Student: How does a binder grip a surface where oily side chains lie among serines and charged groups? Covering the oily ones also pulls water from their polar neighbours, which then need new partners. That is the problem on our target, a recombinase family protein from Paenibacillus.

Its sequence is: MKAMAILRDSSFESAEEQRLSITSFAQSENIKVAYWHQIFEDNYAGIYDKLPKLDAVIVTKVSRISKEVKMLDEFKKTLYKNGVKLISMFS

The starting nanobody is: DVQLVESGGGLVQAGGSLRLSCAASGFTFSSYIMYWGRQAPGKGREWVSGISPDGSDTAYAKSVKGRFTISRDNAKNTLYLQMNNLKPEDTALYYCARFSRDRGYRFYWGQGTQVTVSS

In silico complex, binder last:
Amino acid sequence: MKAMAILRDSSFESAEEQRLSITSFAQSENIKVAYWHQIFEDNYAGIYDKLPKLDAVIVTKVSRISKEVKMLDEFKKTLYKNGVKLISMFS
Amino acid sequence: DVQLVESGGGLVQAGGSLRLSCAASGFTFSSYIMYWGRQAPGKGREWVSGISPDGSDTAYAKSVKGRFTISRDNAKNTLYLQMNNLKPEDTALYYCARFSRDRGYRFYWGQGTQVTVSS
């Protein structure tokens, strides 16, 4: 299984804490994290062109992608169209 | 229904030890990788440790390696975390988890057991 990890710095969980959690989980599950993307200023560039090469996207929480319901739903639909699963560790 | 029930938390002095238990039901426990996680006050959730289905392979967060030991008893459907040399920064709600690939890539979490380490 080949995945992309998405990070977004947060006051409750830093991007580095997210990276450590995802690395440890992926190692335990024998998941290759081929790409890491930290979202800064809502920049999603570089995520979508990698989706055809992936089996999954991993986040610690779905809010790392977006807190906006419409954006999150559109992102999930885009993953579905590419056959990509969303793995959220904590919610 | 999948149920995970943690126990064994409490108040302990720094340098002390605790052993946590997680009673599992509603699934074939011996078929799953099992995890411990924790959430400290004012912090996000943190992965702590994982153990393979047969118990032969273990992994630890850097902050706990050498101090914590994960184990399982598949005959009793129970997951354990032995915590030694506890530090105040280990104060957290500790919970066990299971990941499943066969129903939409889903985590199942317990409600947690509180560990408080005083200095």

Tutor: Every structure and outcome here comes from computation, with no experiment to confirm it. Residues are numbered sequentially along each chain, without an antibody scheme. Each round mutates the parent sequence, meaning the best design so far.

Student: What comes of phenylalanine in place of Tyr35 in the nanobody's CDR1, with tyrosine in place of Phe99 in CDR3?

Tutor: The starting design cannot be placed reliably on the target, so neither old residue has known partners. The pair ranks lower. Placement stays uncertain, leaving no contacts to explain why.

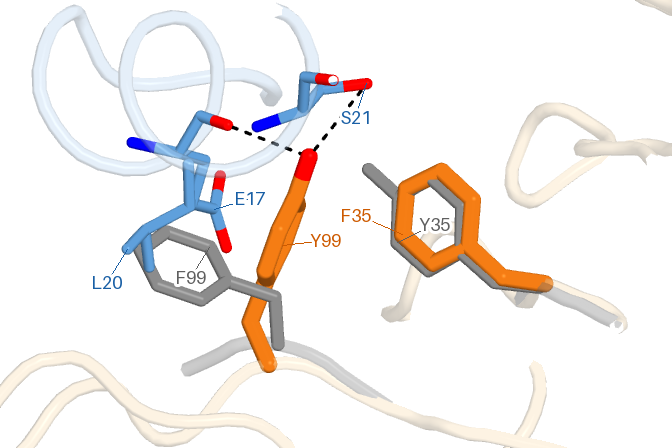
Tyrosine in place of Phe99 and phenylalanine in place of Tyr35, with old side chains gray and overlaid on the new pose, new ones orange, and target Glu17, Leu20 and Ser21 blue. Here and below, any dashes link polar atoms that lie close in one sampled model; the discussion ignores those that don't recur across predictions.

Student: And tyrosine in place of Phe99 with glycine in place of Arg101, also in CDR3?

Tutor: Again the old contacts are unknown, and this variant is expected to be a weaker binder. Without a dependable pose, I cannot blame either mutation.

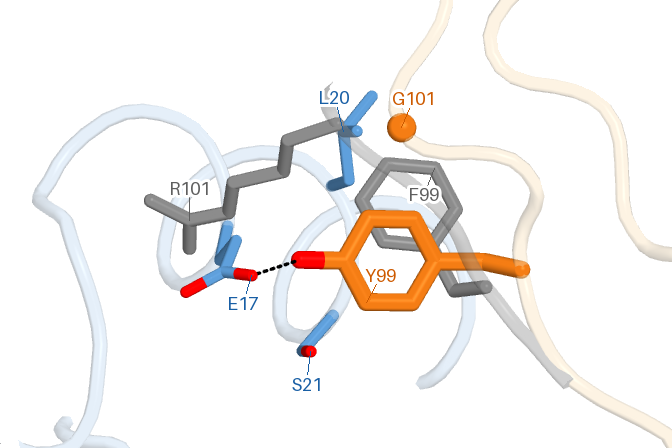
Tyrosine in place of Phe99 and glycine in place of Arg101, with target Glu17, Leu20 and Ser21.

Student: What about lysine in place of Tyr35 and valine in place of CDR3's Tyr105?

Tutor: Neither tyrosine has an assigned partner. Replacing both is predicted to be harmful, though the complex is too uncertain to suggest a reason.

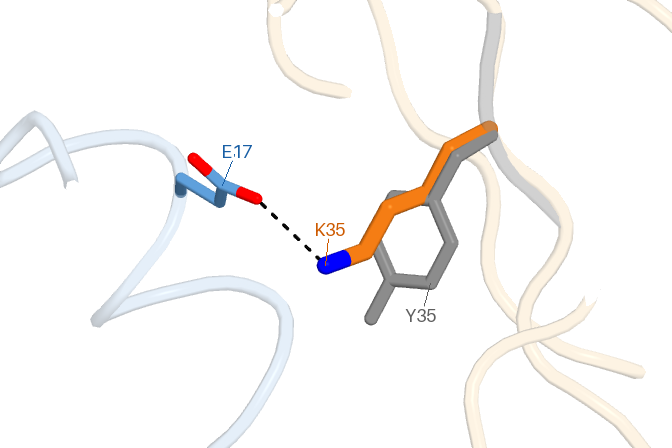
Lysine in place of Tyr35, with target Glu17.

Student: Suppose the only mutation is asparagine in place of Arg101.

Tutor: The arginine's contacts are still undefined. The design ranks lower and remains unplaced. Length or positive charge may matter here, since asparagine gives up both.

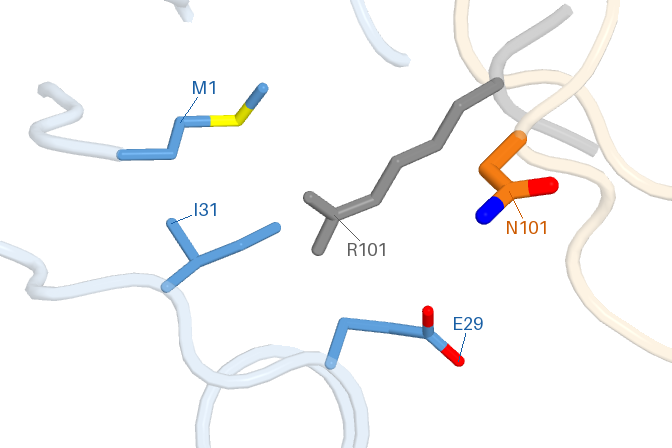
Asparagine in place of Arg101, with target Met1, Glu29 and Ile31.

Student: How about serine in place of Ile33 in CDR1, plus glycine in place of Asp54 in CDR2?

Tutor: Neither old residue has contacts I can trust. Together the mutations are predicted to be helpful, and both enter the parent sequence. A credible pose appears, with Ser33 resting against target Ser28 and hydrogen bonding to its backbone, while Gly54 makes no lasting contact. A small hydroxyl plausibly suits this polar stretch of helix, but the credit cannot be divided.

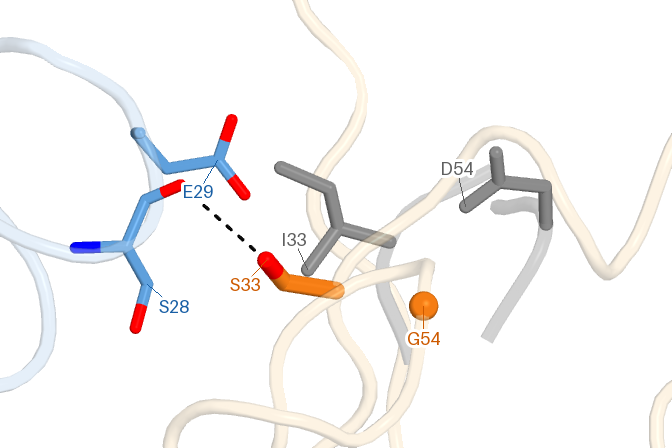
Serine in place of Ile33 and glycine in place of Asp54, with target Ser28 and Glu29.

Student: What does valine in place of the nanobody's Phe29 do?

Tutor: That CDR1 phenylalanine has no consistent contact with the target. The variant is expected to be a much stronger binder and becomes the parent sequence. Valine makes no consistent contact either, but the interface shifts. Ser33 trades its bond to the backbone of target Ser28 for one to target Glu29, Tyr35 hydrogen bonds to target Ser28, and framework Gly44 pairs backbone to backbone with target Phe12. The effect looks indirect, perhaps through how CDR1 settles.

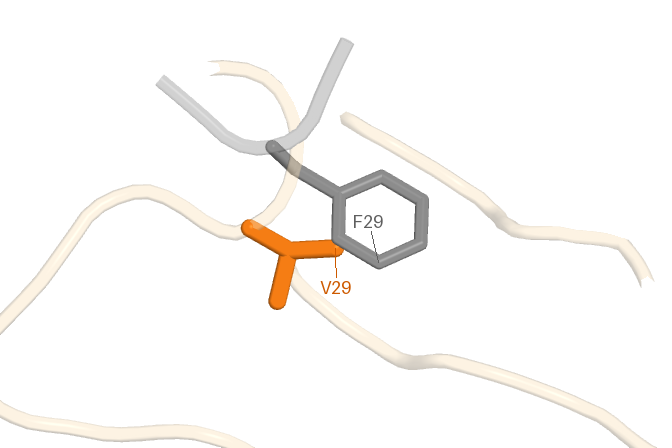
Valine in place of the nanobody's Phe29, with no target residue near enough to draw.

Student: And tyrosine in place of Phe107?

Tutor: This CDR3 ring lies against target Phe25, Ile87 and Met89. The mutation ranks far lower, and the pose becomes unreliable. The added hydroxyl probably pays to shed water without finding a partner among those oily side chains.

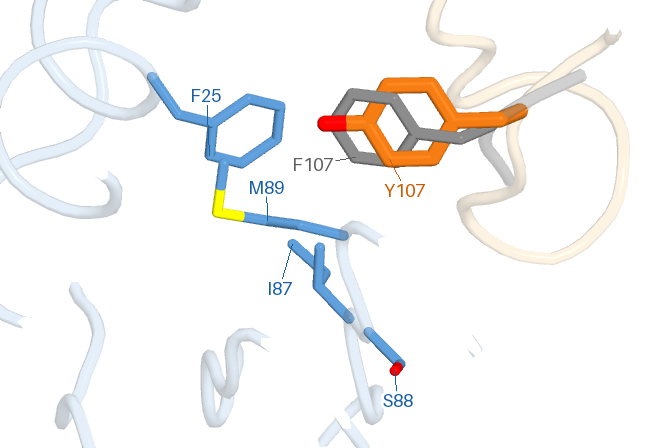
Tyrosine in place of Phe107, with target Phe25, Ile87, Ser88 and Met89.

Student: What happens with tryptophan in place of Tyr35 and phenylalanine in place of Tyr105?

Tutor: Tyr35 touches target Phe25 and hydrogen bonds to target Ser28 and Glu29, while Tyr105 covers target Met1, Lys85 and Ile87. The combination is predicted to be very harmful. Phe105 keeps the same partners, Trp35 meets target Met89 instead, and Phe107 picks up target Ser88. I suspect tryptophan's bulk, although this round does not isolate it.

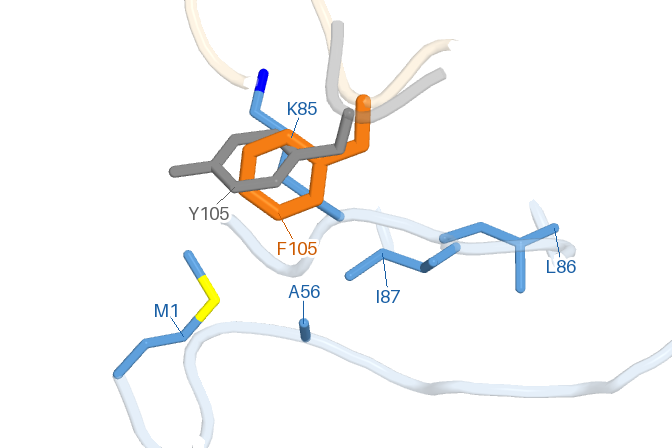
Phenylalanine in place of Tyr105, with target residues including Met1, Lys85 and Ile87.

Student: Take aspartate in place of Ser33 with glutamine in place of Arg101.

Tutor: Both old residues hold target Glu29, Ser33 by a hydrogen bond and Arg101 by a salt bridge and a bond to its backbone. This design is expected to be a much weaker binder, and it has no trustworthy placement. Adding a negative charge while removing a positive one likely leaves that glutamate poorly matched.

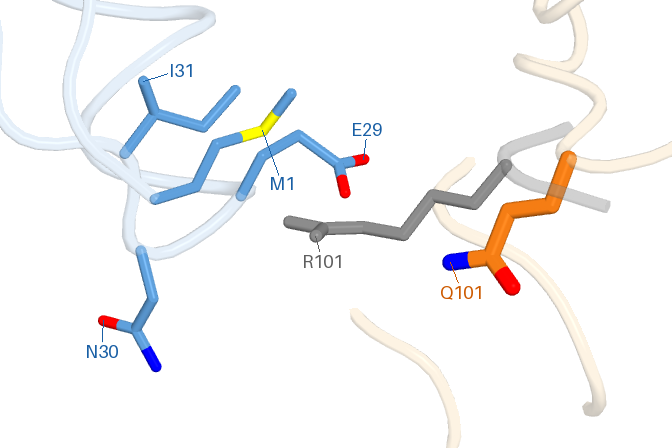
Glutamine in place of Arg101, overlaid on the parent's pose with target Met1, Glu29, Asn30 and Ile31.

Student: What about isoleucine in place of Phe99?

Tutor: Phe99 presses against target Phe25, Glu29 and Ile87. With isoleucine the design ranks far lower and loses its defined pose. A branched side chain, though hydrophobic, presumably cannot fill the space of a flat ring.

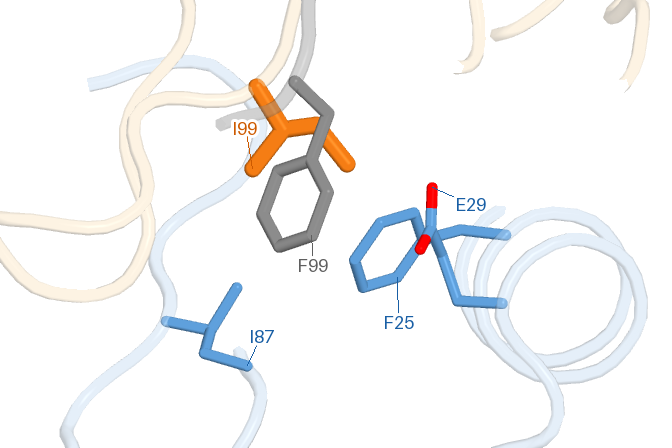
Isoleucine in place of Phe99, overlaid on the parent's pose with target Phe25, Glu29 and Ile87.

Student: And aspartate in place of Ser33 by itself?

Tutor: The serine hydrogen bonds to target Glu29, and this mutation is predicted to be harmful. Aspartate sits against the glutamate, so repulsion between like charges is the likely cause. The drop is smaller than when Arg101 also changes, suggesting that the arginine contributes too.

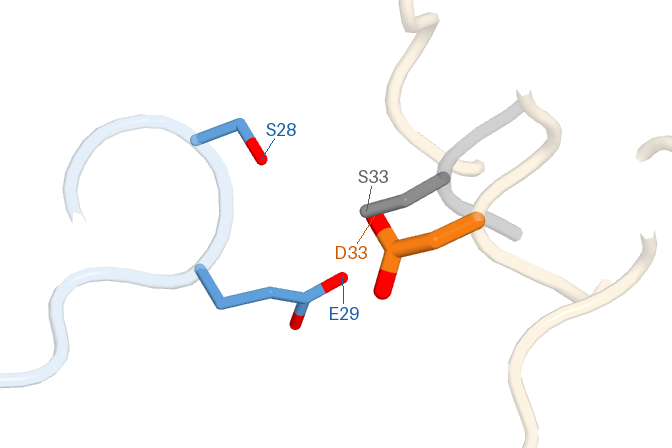
Aspartate in place of Ser33, with target Ser28 and Glu29.

Student: How does serine in place of Tyr35 fare alongside serine in place of Asp57?

Tutor: Tyr35 contacts target Phe25, Ser28 and Glu29, whereas Asp57 in CDR2 has no regular partner. The pair ranks higher, and both join the parent sequence. Neither serine engages the target steadily, but framework Trp47 now reaches target Phe25 and Ser28, and CDR2's Ala59 also meets Ser28. A smaller residue at 35 may let the helix settle closer, which would fit the tryptophan result, though removing the charge at 57 could also count.

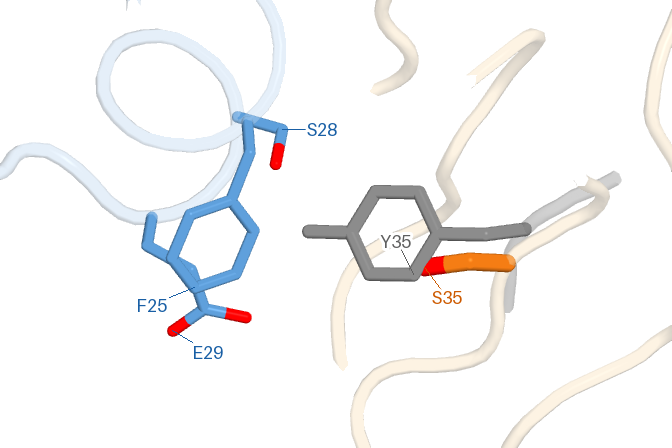
Serine in place of Tyr35, with target Phe25, Ser28 and Glu29.

Student: What follows from leucine in place of Phe99?

Tutor: The ring still rests on target Phe25, Glu29 and Ile87. Leucine is predicted to be very harmful, and no clear pose survives. As with isoleucine, oiliness seems insufficient without the aromatic shape.

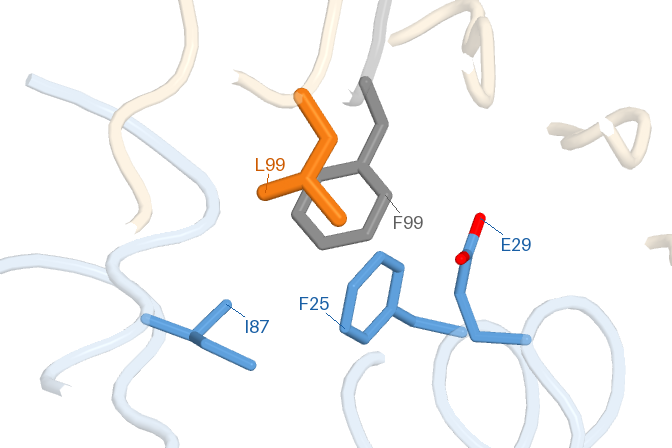
Leucine in place of Phe99, with target Phe25, Glu29 and Ile87.

Student: And aspartate in place of Ser33 combined with isoleucine in place of Phe99?

Tutor: Ser33 bonds to target Glu29, which Phe99 touches along with target Phe25 and Ile87. The variant ranks far lower and cannot be placed with confidence. Each mutation also ranks lower alone, so charge repulsion and poor fit probably both apply.

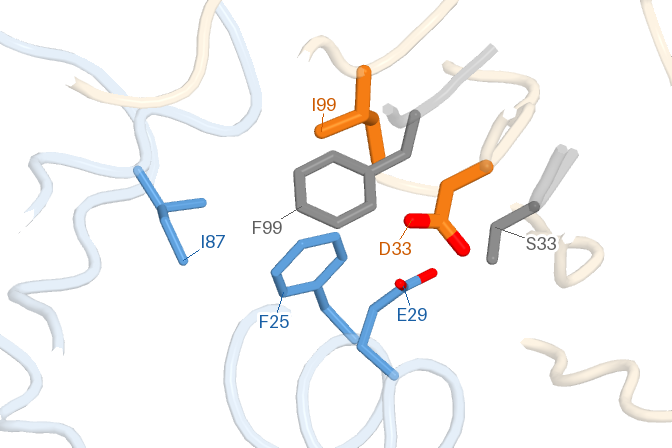
Isoleucine in place of Phe99 and aspartate in place of Ser33, with target Phe25, Glu29 and Ile87.

Student: What about glycine in place of Arg101 and isoleucine in place of Tyr105?

Tutor: Arg101 forms the salt bridge to target Glu29, and Tyr105 lies over target Met1, Lys85 and Ile87. A much weaker binder is expected, and its position is uncertain. Losing the charge, losing the ring or loosening the loop with glycine could each be responsible.

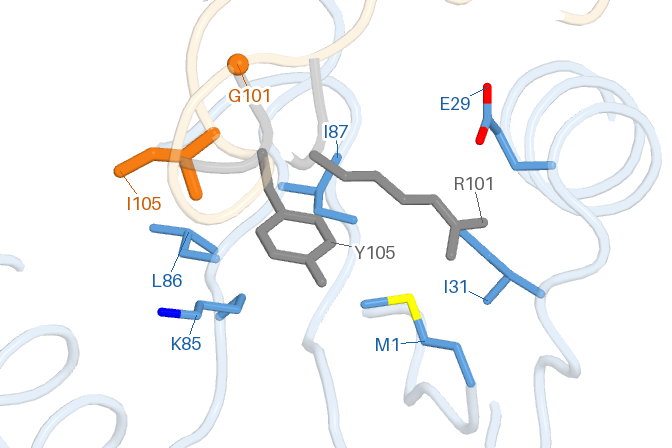
Isoleucine in place of Tyr105 and glycine in place of Arg101, overlaid on the parent's pose with target residues including Met1, Glu29, Lys85 and Ile87.

Student: And methionine in place of Phe107?

Tutor: In this parent sequence, Phe107 touches target Phe25 and Met89. Methionine ranks far lower. It keeps both partners, so the contacts do not explain the drop, though a flexible chain may fit less snugly than a ring.

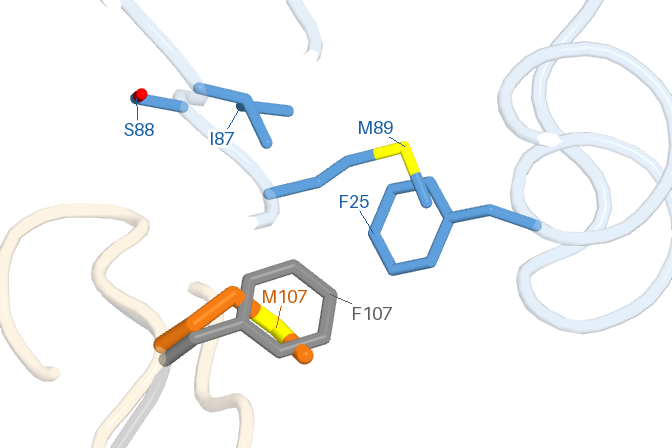
Methionine in place of Phe107, with target Phe25, Ile87, Ser88 and Met89.

Student: Where does that leave the design?

Tutor: The overall best carries valine in place of Phe29, serine in place of Ile33, Tyr35 and Asp57, and glycine in place of Asp54. It ranks far higher than the start, with a confidently predicted interface.

Its sequence is: DVQLVESGGGLVQAGGSLRLSCAASGFTVSSYSMSWGRQAPGKGREWVSGISPGGSSTAYAKSVKGRFTISRDNAKNTLYLQMNNLKPEDTALYYCARFSRDRGYRFYWGQGTQVTVSS

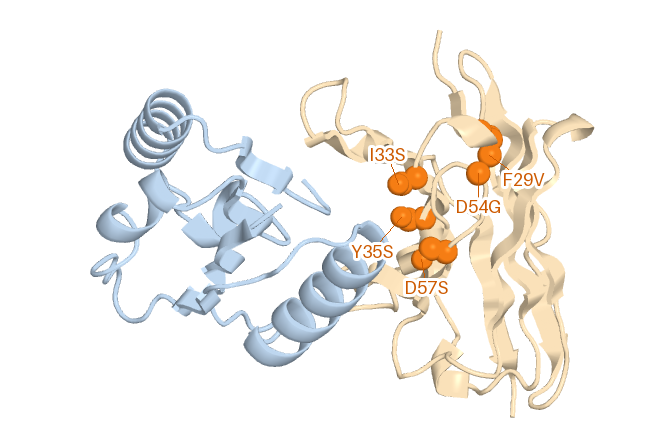
The whole final complex, with the target pale blue, the nanobody pale orange and side chains that differ from the start as orange spheres.

Student: So what does this target want from a binder?

Tutor: The predictions favor aromatic rings over its hydrophobic patch. That means phenylalanine at nanobody positions 99 and 107, together covering target Phe25, Ile87 and Met89, and Tyr105 over target Met1, Lys85 and Ile87, although 105 never changes alone. For target Glu29, they favor a small neutral hydrogen bond donor at 33 and arginine at 101.

The framework also carries modelled contacts, untested by mutation. Trp47 spans the target helix around Phe25, Trp109 and Arg45 meet target Phe90, Lys43 pairs with target Glu17, and Gly44 bonds to the backbone of target Phe12. Away from direct contact, valine is favored at nanobody position 29, as is serine at 35 when paired with serine at 57.

The predictions argue against a negative charge beside target Glu29, aliphatic replacements at 99 or 107, a hydroxyl on the ring at 107, and probably extra bulk at 35.